# Questions at the Interface: A Nanobody Against a Response Regulator

The target is a response regulator from Dyadobacter alkalitolerans, possibly one domain of it.

Target sequence, numbered sequentially from 1: MFIKTLLKMHILIAEDDQDDQEIIKLALDRLDVNISLKMVENGQQALDYLSLLADDQLPCMAILDMNMPVMNGLQTLELMNAQQRCKQIPKVIFSTSDSADYKAKSLDHGAVDYVVKPLSLKEFVVCLDKMIDYCRGK

Starting nanobody, numbered the same way: QVQLQESGGGLVQAGGSLRLSCAVSGITFSSASMYWYRQAPGKQRELVAIITNQGITGYADSAKGRFTISRDNTKNTVYLQMDNLKPEDTAVYYCNAFTDEDDYWGQGTQVTVSS

Predicted structure:
């Protein structure tokens, strides 16, 4: 049985930490949203994935961890914004750091939000619920 | 004291080539990701190319296929080879380094492409 085409909305998540990947998956399951996930481990994988997609298959948003090997969240953000087909995808930086410099730099380079990673699954659910509003038509 | 010094800009006819250099001192260059940005008159500064400390490159749409970023860690220098230049490439080109939450900029070098 195939999932209906209404499920082709998806979020791209770039996150190298397996524990954080698992928490994000659990949080989205708890939200019971009709949105698929594509999980990659760094910015290069994110860009490679996007290059394989037709324009109408692009994710409705991207959540980018700031600290990743190979290509970090800020580098990924900037490269996506420098490509016409990816520029309109809302991009959120998701970071353990509450640095004012990182936040300012992320927003200046076109992130729609900079979100500090919470410490608990319950807080992750609340946090992700707010972030996925970009997929809900905002 | 951190210094980024761009060079290699100038006037060139459309279809021509230029090679920009940015010499970096005062940071551990091999640990820094390096960027080229440009800003045309009346426009916002835009990304041209990235090279990570691991040598992974990325390009803006405007640069793909024509520009090549590279680095030489023995000379603490990042380069931008610009081929098949077009009048719309006319801008001040800025070198930028980002490492450990710190953001450093060069003074910029003018590139002018005549039709």
């Amino acid at each position: 049985m195939f999932i209906k085409t209404l499920l082709k909305m998806h979020i791209l998540i770039a996150e190298d930490d397996q524990d954080d990947q698992e928490i994000i998956k659990l949080a989205l399951d708890r939200l019971d949203v009709n949105i698929s996930l594509k999980m990659v481990e760094n910015g290069q994988q994110a860009l490679d994935y996007l290059s394989l997609l037709a324009d109408d298959q692009l994710p409705c948003m991207a959540i980018l961890d700031m600290n990743m090997p190979v290509m970090n969240g800020l580098q990924t953000l900037e490269l996506m914004n420098a490509q016409q087909r990816c520029k309109q995808i809302p991009k959120v930086i998701f970071s353990t750091s509450d640095s004012a410099d990182y936040k300012a730099k992320s927003l200046d380079h076109g992130a729609v939000d900079y979100v500090v990673k919470p410490l608990s699954l319950k807080e992750f659910v609340v946090c992700l619920d707010k972030m996925i509003d970009y997929c809900r038509g905002k | 004291q951190v210094q980024l010094q761009e060079s290699g800009g100038g006037l060139v006819q459309a279809g021509g080539s230029l090679r920009l250099s940015c010499a970096v001192s005062g940071i551990t260059f091999s640990s820094a990701s390096m960027y080229w940005y440009r800003q045309a008159p009346g426009k916002q500064r835009e990304l041209v190319a990235i090279i990570t400390n691991q040598g992974i490159t990325g390009y803006a749409d405007s640069a793909k296929g024509r520009f090549t970023i590279s680095r030489d860690n023995t000379k603490n220098t990042v380069y931008l080879q610009m081929d098949n230049l077009k009048p719309e490439d006319t801008a001040v080109y800025y070198c930028n380094a980002f490492t450990d939450e710190d953001d450093y900029w060069g003074q910029g070098t003018q590139v002018t492409v005549s039709s």

Both the structures and the outcomes below are computed, not measured.

## p.Thr52Val, p.Gly58Glu and p.Glu101Gln

Q: The template is the starting nanobody. In CDR2, Thr52 lightly touches the target's Val70 and Gln75, and Gly58 grazes Leu79. In CDR3, Glu101 hydrogen-bonds to the target's Ser99 and packs against Tyr102. What happens when all three edits arrive together?

A: The mutant is expected to reduce affinity greatly, so the template stays. The model no longer settles on a trustworthy placement. One possible reason is that Glu58 sets a negative charge beside greasy Leu79, but the three edits cannot be separated.

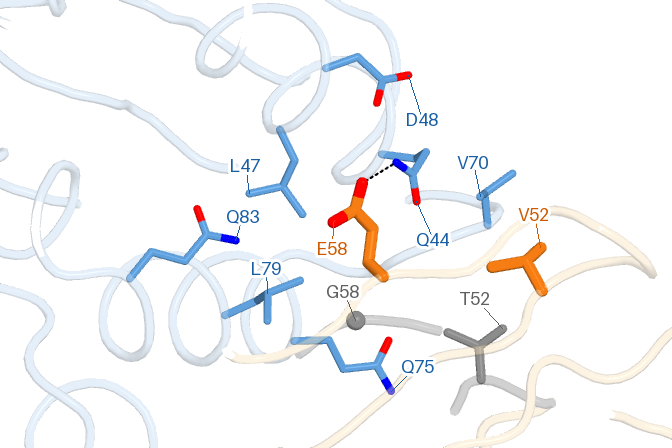
Close-up of p.Gly58Glu and p.Thr52Val, with the old side chains gray, the new ones orange and target residues including Val70, Gln75 and Leu79 blue. Each close-up shows one of several predicted models, with close polar atoms joined by dashes; the text follows the consensus of the predictions, so the two can differ.

## p.Gln54Asp and p.Phe98Tyr

Q: Gln54, in CDR2, only brushes the target's Val70. Phe98, in CDR3, packs against the target's Leu74, Tyr102 and Lys105. Can the template take an acid at 54 and an added hydroxyl at 98?

A: Together the edits are computed to be strongly unfavorable, and the template is unchanged. Again no dependable pose emerges, so there are no new contacts to read. Tyr is simply Phe with a hydroxyl, and the old contacts do not explain so large a loss.

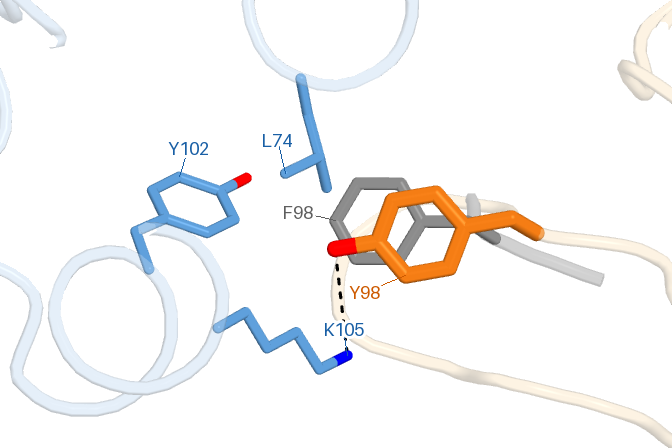
Close-up of p.Phe98Tyr, with the target's Leu74, Tyr102 and Lys105.

## p.Ser33Arg, p.Phe98Tyr and p.Glu101Tyr

Q: Ser33, in CDR1, hydrogen-bonds to the target's Gln75. Phe98 still packs on Leu74, Tyr102 and Lys105, while Glu101 bonds to Ser99 and packs on Tyr102. What if these become Arg, Tyr and Tyr?

A: This mutant is predicted to be highly damaging; the starting nanobody remains the template. The binding arrangement becomes uncertain. Arg33 may be part of the trouble, since it brings bulk and positive charge where a small, neutral side chain sat, though no edit is tested alone.

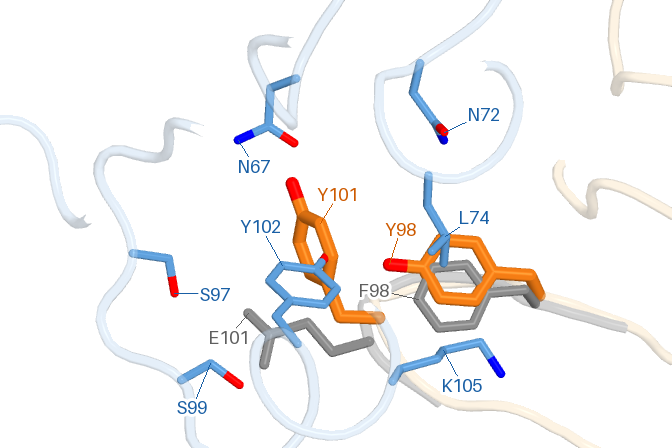
Close-up of p.Glu101Tyr and p.Phe98Tyr, the mutant laid onto the earlier pose, with target residues including Leu74, Ser99, Tyr102 and Lys105.

## p.Gly58Tyr, p.Phe98Tyr and p.Asp102Ser

Q: Gly58 has no side chain and merely grazes the target's Leu79. Phe98 keeps its packing on Leu74, Tyr102 and Lys105, and Asp102, in CDR3, has no steady contact with the target. What does this trio do?

A: It is expected to enhance affinity, and all three edits enter the template. The pose shifts. Tyr58 now packs on the target's Gln44, Leu47, Asp48, Met71 and Leu79, with hydrogen bonds to Asp48 and the backbone of Gln44. Tyr98 bonds to the backbone of Met68 and packs on Val70, Met71, Asn72 and Gln75. Ser102 still touches nothing steadily. Elsewhere, Ser33 trades its bond to Gln75 for one to the backbone of Val70, Tyr35 bonds to Gln75, and Tyr37 packs on Glu78. Tyr probably suits both sites because it offers an aromatic face and a hydroxyl at once, but the shared credit cannot be divided.

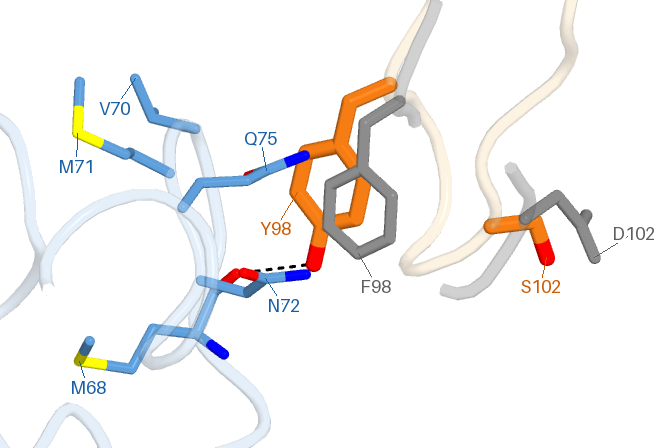
Close-up of p.Phe98Tyr and p.Asp102Ser, the old binder laid onto the new pose, with the target's Met68, Val70, Met71, Asn72 and Gln75.

## p.Tyr58Val and p.Tyr98Ser

Q: The template now carries Tyr58 and Tyr98, with the contacts just described. Could smaller side chains, Val at 58 and Ser at 98, do the same work?

A: The pair is computed to be severely unfavorable, and both Tyr residues stay. The predicted complex loses its definition. Neither replacement has an aromatic ring, so a loss of packing surface is a plausible cause, without showing which site matters more.

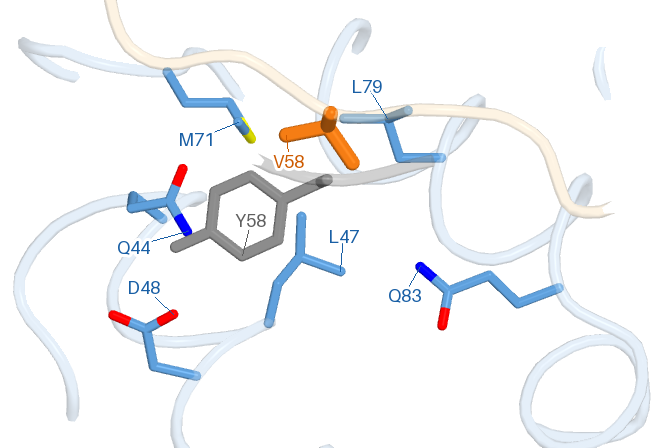
Close-up of p.Tyr58Val, with target residues including Gln44, Leu47, Asp48, Met71 and Leu79.

## p.Tyr59Glu and p.Tyr98Phe

Q: Tyr59, in CDR2, reaches the target's Gln83 through its own backbone. Tyr98 uses its side chain to bond to the backbone of Met68, and packs on Val70, Met71, Asn72 and Gln75. What if 59 turns acidic and 98 loses only its hydroxyl?

A: A large reduction in affinity is expected, and the template holds. No reliable pose remains. Phe98 cannot make the hydroxyl's bond to Met68, which may contribute, but Glu59 changes at the same time.

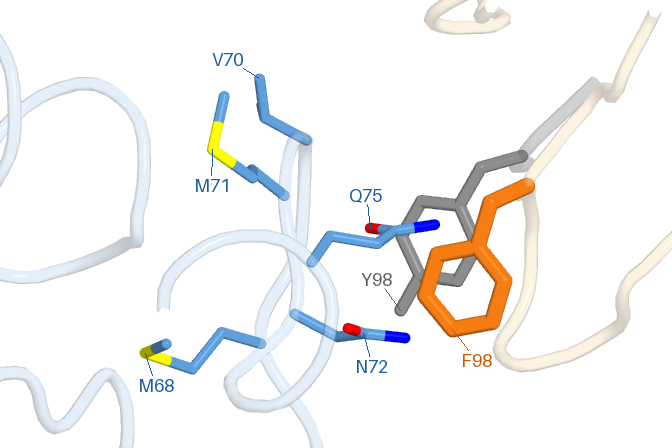
Close-up of p.Tyr98Phe, the mutant laid onto the earlier pose, with the target's Met68, Val70, Met71, Asn72 and Gln75.

## p.Gln54Tyr and p.Tyr58Trp

Q: In the shifted pose, Gln54 hydrogen-bonds to the target's Gln44. Tyr58 bonds to Asp48 and to the backbone of Gln44, while packing on Gln44, Leu47, Asp48, Met71 and Leu79. Would a larger aromatic at each position serve as well?

A: The mutant is predicted to be very damaging, so neither edit is kept. The model cannot place it with confidence. Trp58 keeps aromatic character but is bulkier and lacks Tyr's hydroxyl, which may matter here; Tyr54 clouds the reading.

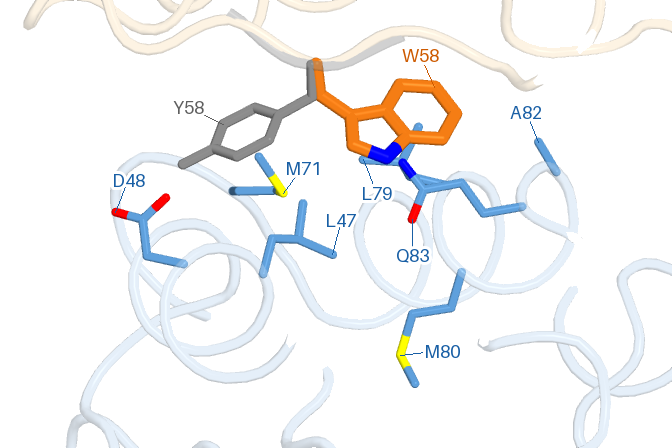
Close-up of p.Tyr58Trp, the mutant laid onto the earlier pose, with target residues including Leu47, Asp48, Met71 and Leu79.

## p.Tyr35Leu and p.Gln54Asp

Q: Tyr35, in CDR1, both hydrogen-bonds to and packs on the target's Gln75. Gln54 bonds to the target's Gln44. What follows when 35 becomes purely hydrophobic and 54 becomes acidic?

A: The combination is predicted to be advantageous, and both edits join the template. Yet the visible contacts shrink: Leu35 keeps only the packing on Gln75, Asp54 has slight contact with Gln44, Ile50 no longer packs on Leu79, and Thr52 loses a bond to Gln44. The contacts do not explain the gain.

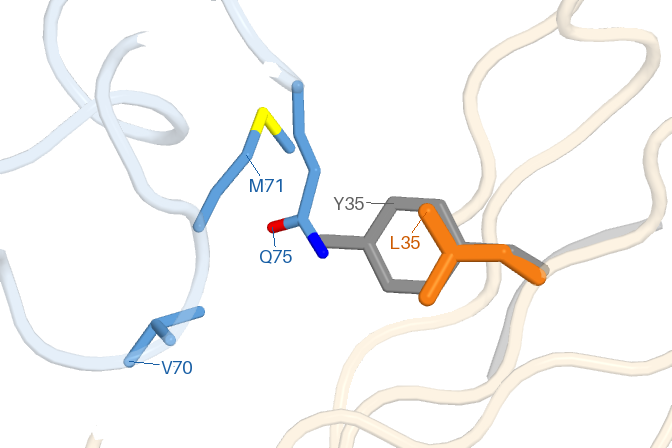
Close-up of p.Tyr35Leu, with the target's Val70, Met71 and Gln75.

## p.Leu35Glu and p.Thr52Ser

Q: With Leu35 and Asp54 in the template, Leu35 packs on the target's Gln75, and Thr52 packs on Gln44 and Val70. Does Glu at 35, beside a slightly trimmed residue at 52, hold on?

A: The two edits are computed to be profoundly unfavorable, and the template is untouched. The predicted placement falls apart. Glu35 puts a charge where an uncharged side chain was packing, a likely problem, although Ser52 also gives up a methyl group.

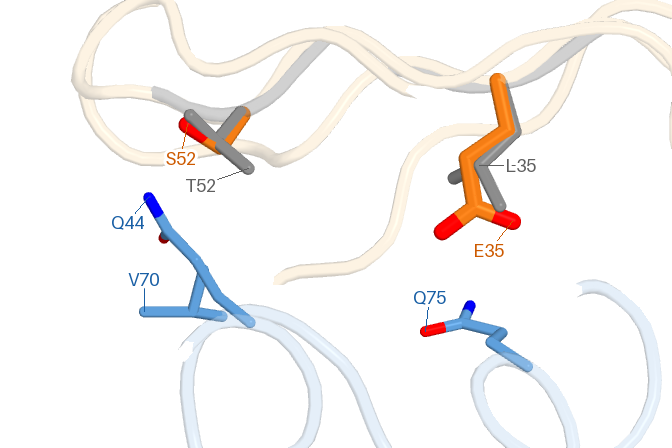
Close-up of p.Leu35Glu and p.Thr52Ser, the mutant laid onto the earlier pose, with the target's Gln44, Val70 and Gln75.

## p.Ser33Pro and p.Ile56Arg

Q: Ser33 bonds to the backbone of the target's Val70. Ile56, in CDR2, makes only slight contact with Gln44. What might Pro33 and a positively charged residue at 56 bring?

A: This mutant is expected to reduce affinity, and the template stands. Arg56 does form a salt bridge with the target's Asp48, but Pro33 only packs on Val70, and Tyr98 stops packing on Met71. Pro's side chain cannot hydrogen-bond, so the loss at 33 may outweigh the new charge pair.

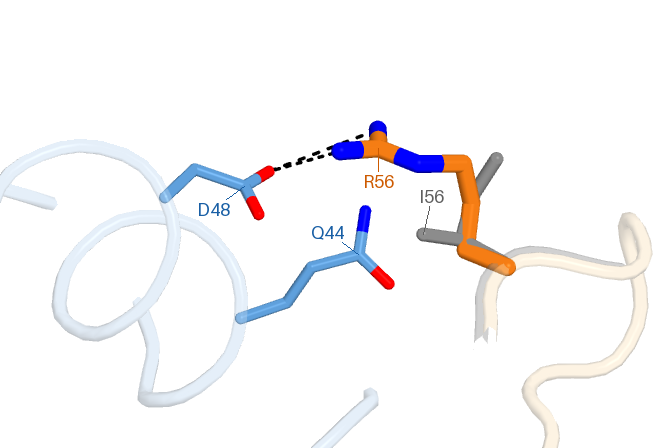
Close-up of p.Ile56Arg, with the target's Gln44 and Asp48.

## p.Ser33Ile and p.Tyr59Glu

Q: Ser33 again starts with its bond to the backbone of Val70, and Tyr59 with its backbone bond to Gln83. How does the template respond to a greasy residue at 33 and an acid at 59?

A: Badly: the pair is predicted to be extremely damaging, and neither edit carries forward. The binder takes up a different pose, in which Ile33 packs on the target's Glu78 and Ala82 while Glu59 hardly meets Gln44 and Asp48. Ile cannot replace Ser's hydrogen bond, a reasonable partial cause.

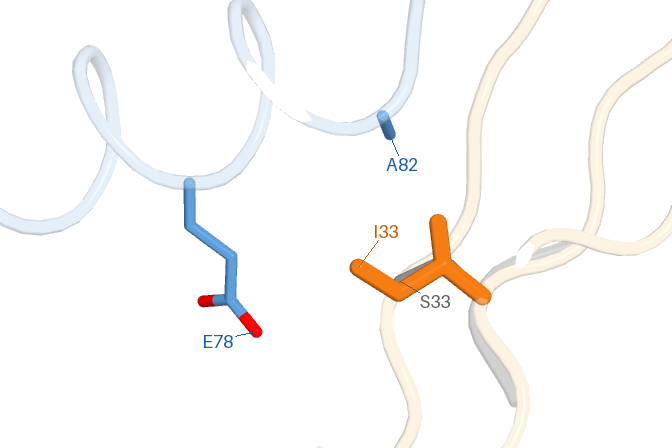
Close-up of p.Ser33Ile, the old binder laid onto the new pose, with the target's Glu78 and Ala82.

## p.Ala32Ser and p.Ile56Asn

Q: Ala32, in CDR1, has no steady contact with the target, and Ile56 only skims Gln44. Can two modest polar edits matter?

A: They are computed to be favorable, and both enter the template. Ser32 still makes no steady contact, and Asn56 still only skims the target's Gln44. Around them, the binder's Gln44 now packs on the target's His109, and Thr52 and Asp54 each bond to the target's Gln44. A neutral polar side chain at 56 may suit polar Gln44 better than Ile does, but Ser32 arrives with it.

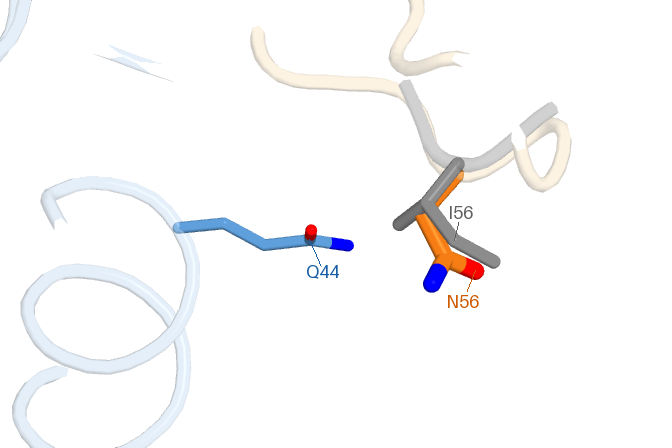
Close-up of p.Ile56Asn, with the target's Gln44.

## p.Tyr58Asn, p.Tyr59Gln and p.Tyr98Ser

Q: Tyr58 bonds to the target's Gln44 and Asp48 and packs on Gln44, Leu47, Asp48, Met71 and Leu79. Tyr59 offers its backbone to Gln83, and Tyr98 covers Val70, Met71, Asn72 and Gln75 while bonding to Met68's backbone. Can polar residues replace all three rings?

A: The triple mutant is expected to reduce affinity drastically, leaving the template as it was. No credible arrangement survives. Asn, Gln and Ser can hydrogen-bond but offer no aromatic surface, which probably counts against them together.

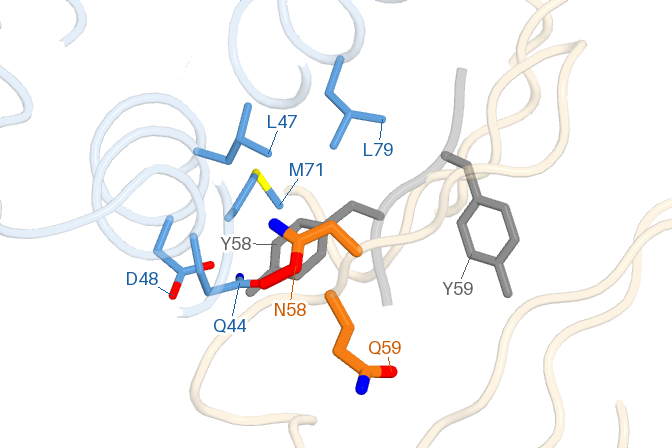
Close-up of p.Tyr58Asn and p.Tyr59Gln, with the target's Gln44, Leu47, Asp48, Met71 and Leu79.

## p.Leu35Tyr and p.Tyr98Phe

Q: Leu35 packs on the target's Gln75. Tyr98 bonds to the backbone of Met68 and packs on Val70, Met71, Asn72 and Gln75. What if a hydroxyl returns at 35 and leaves at 98?

A: The exchange is computed to be unfavorable, and the template keeps Leu35 and Tyr98. Tyr35 gains bonds to Gln75 and the backbone of Val70, and Ile50 packs on Leu79. Phe98 retains its packing but loses the Met68 bond. That missing hydroxyl is the clearest visible loss, though the edit at 35 may share the blame.

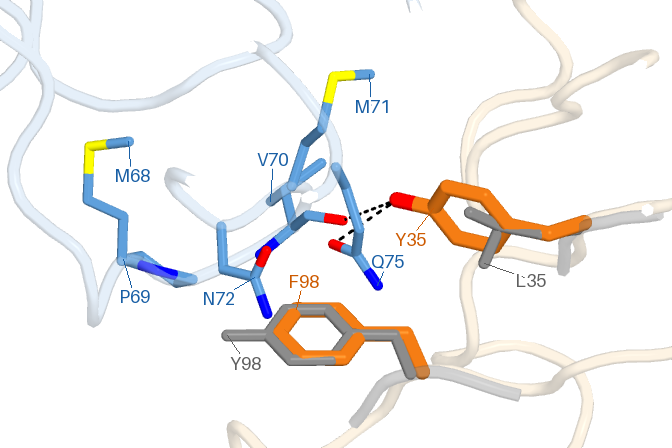
Close-up of p.Tyr98Phe and p.Leu35Tyr, with target residues including Met68, Val70, Met71, Asn72 and Gln75.

## p.Asn56Glu and p.Glu101Ile

Q: Asn56 lightly touches the target's Gln44. Glu101 now sits near the target's Asp16, two like charges close together. Does it help to remove that charge while adding one at 56?

A: The mutant is predicted to be massively damaging, and the template remains. Its pose cannot be trusted. Glu56 may be repelled by the target's Asp48, the residue Arg56 paired with earlier; the effect of Ile101 stays hidden.

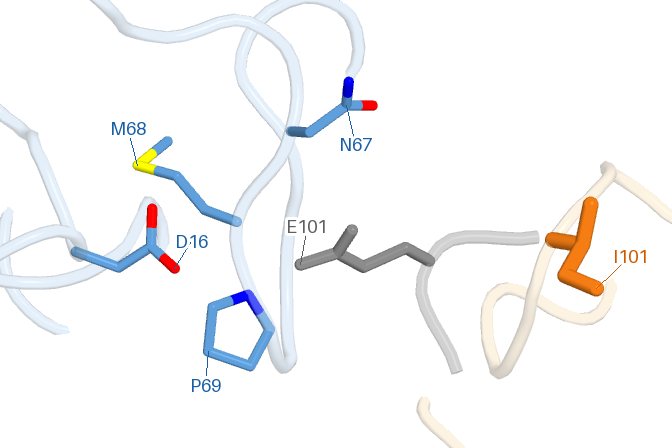
Close-up of p.Glu101Ile, the mutant laid onto the earlier pose, with the target's Asp16, Asn67, Met68 and Pro69.

## p.Ser33Met and p.Asn56Leu

Q: Ser33 bonds to Val70's backbone, and Asn56 barely reaches Gln44. Would two larger hydrophobic side chains grip better?

A: They are expected to reduce affinity sharply, and the template keeps Ser33 and Asn56. The pose is a different one: Met33 packs on the target's Ala82, and Leu56 on Gln75, Glu78 and Leu79. More greasy contact does not rescue the mutant, perhaps because Met33 cannot make Ser's hydrogen bond.

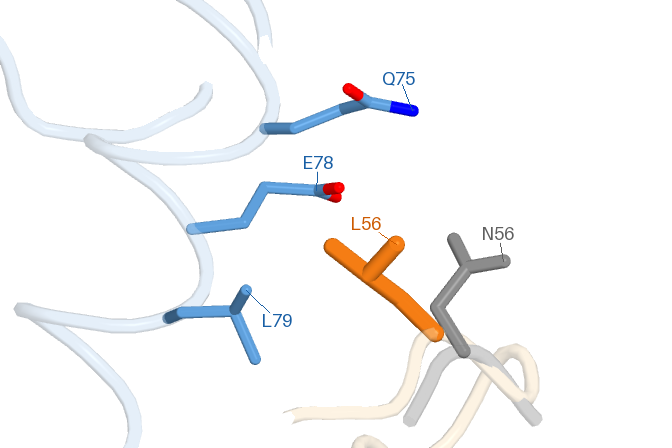
Close-up of p.Asn56Leu, the old binder laid onto the new pose, with the target's Gln75, Glu78 and Leu79.

## p.Leu35Pro and p.Tyr59Phe

Q: Leu35 packs on Gln75, and Tyr59 bonds to Gln83 through its backbone. What do Pro35 and the loss of Tyr59's hydroxyl change?

A: The pair is computed to be unfavorable, and the template does not change. Phe59 keeps the backbone bond, but Pro35 scarcely meets Gln75. The binder's Gln44 leaves His109, Asp54 loses its bond to the target's Gln44, and Ile50 swaps Met71 for Gln75. Glu101 gains bonds to Asn67 and, through its backbone, Tyr102. Pro's smaller side chain may cover Gln75 less well.

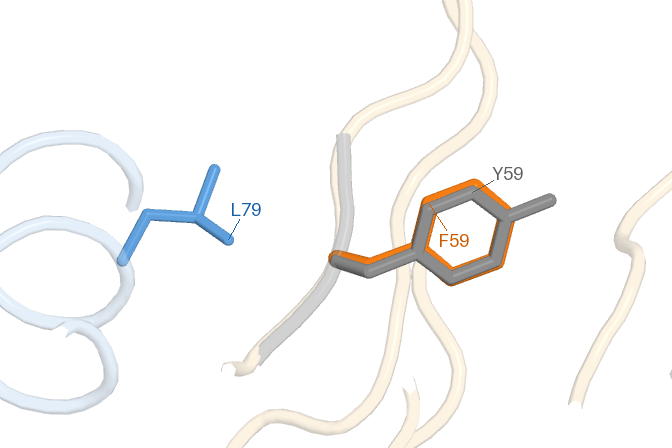
Close-up of p.Tyr59Phe, with the target's Leu79.

## The final design

The overall best is the template carrying p.Ala32Ser, p.Tyr35Leu, p.Gln54Asp, p.Ile56Asn, p.Gly58Tyr, p.Phe98Tyr and p.Asp102Ser. It is predicted to be far better than the starting nanobody.

Final nanobody: QVQLQESGGGLVQAGGSLRLSCAVSGITFSSSSMLWYRQAPGKQRELVAIITNDGNTYYADSAKGRFTISRDNTKNTVYLQMDNLKPEDTAVYYCNAYTDESDYWGQGTQVTVSS

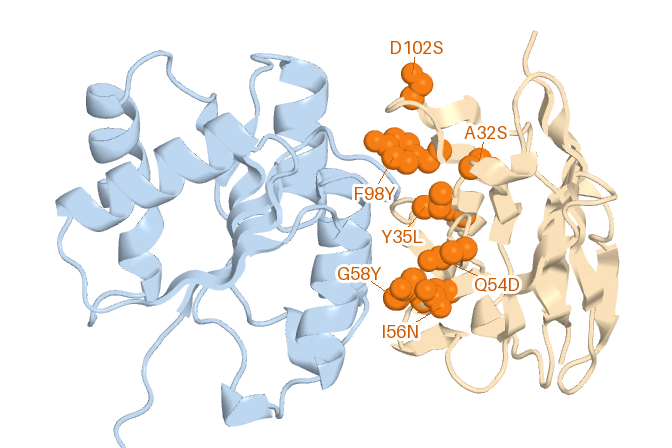
The whole final complex, target pale blue and binder pale orange, with the side chains that differ from the start as orange spheres.

## What this target wants from a binder

The predictions favor Tyr at 58 and 98, each pairing an aromatic ring with a hydroxyl. Tyr58 serves the patch around Gln44, Leu47, Asp48, Met71 and Leu79; Tyr98 serves the one from Met68 to Gln75. Every replacement tried at either site after they came in fares worse, always alongside other edits. Tyr98 also fails in two early combinations, so its value seems to depend on its surroundings.

At 33, small, hydrogen-bonding Ser is favored over Arg, Pro, Ile and Met. At 35, Leu looks better than Glu or Pro, and probably than Tyr. Asn is favored at 56, where charged or greasy replacements do worse in company. Asp54 appears in both a failed and a successful pair, so its benefit is conditional. Tyr59 holds Gln83 through its backbone, yet edits there have not helped.

Tyr37, Leu47 and Asp61, never edited, also hold the predicted interface, against Glu78, Leu79 and the stretch from Ala82 to Gln84. Glu101 is unresolved: it sits near like-charged Asp16, but no replacement tried improves the design. What to avoid, then, is stripping the rings from 58 and 98, placing a charge at 35, or trading Ser33's hydrogen bond for bulk.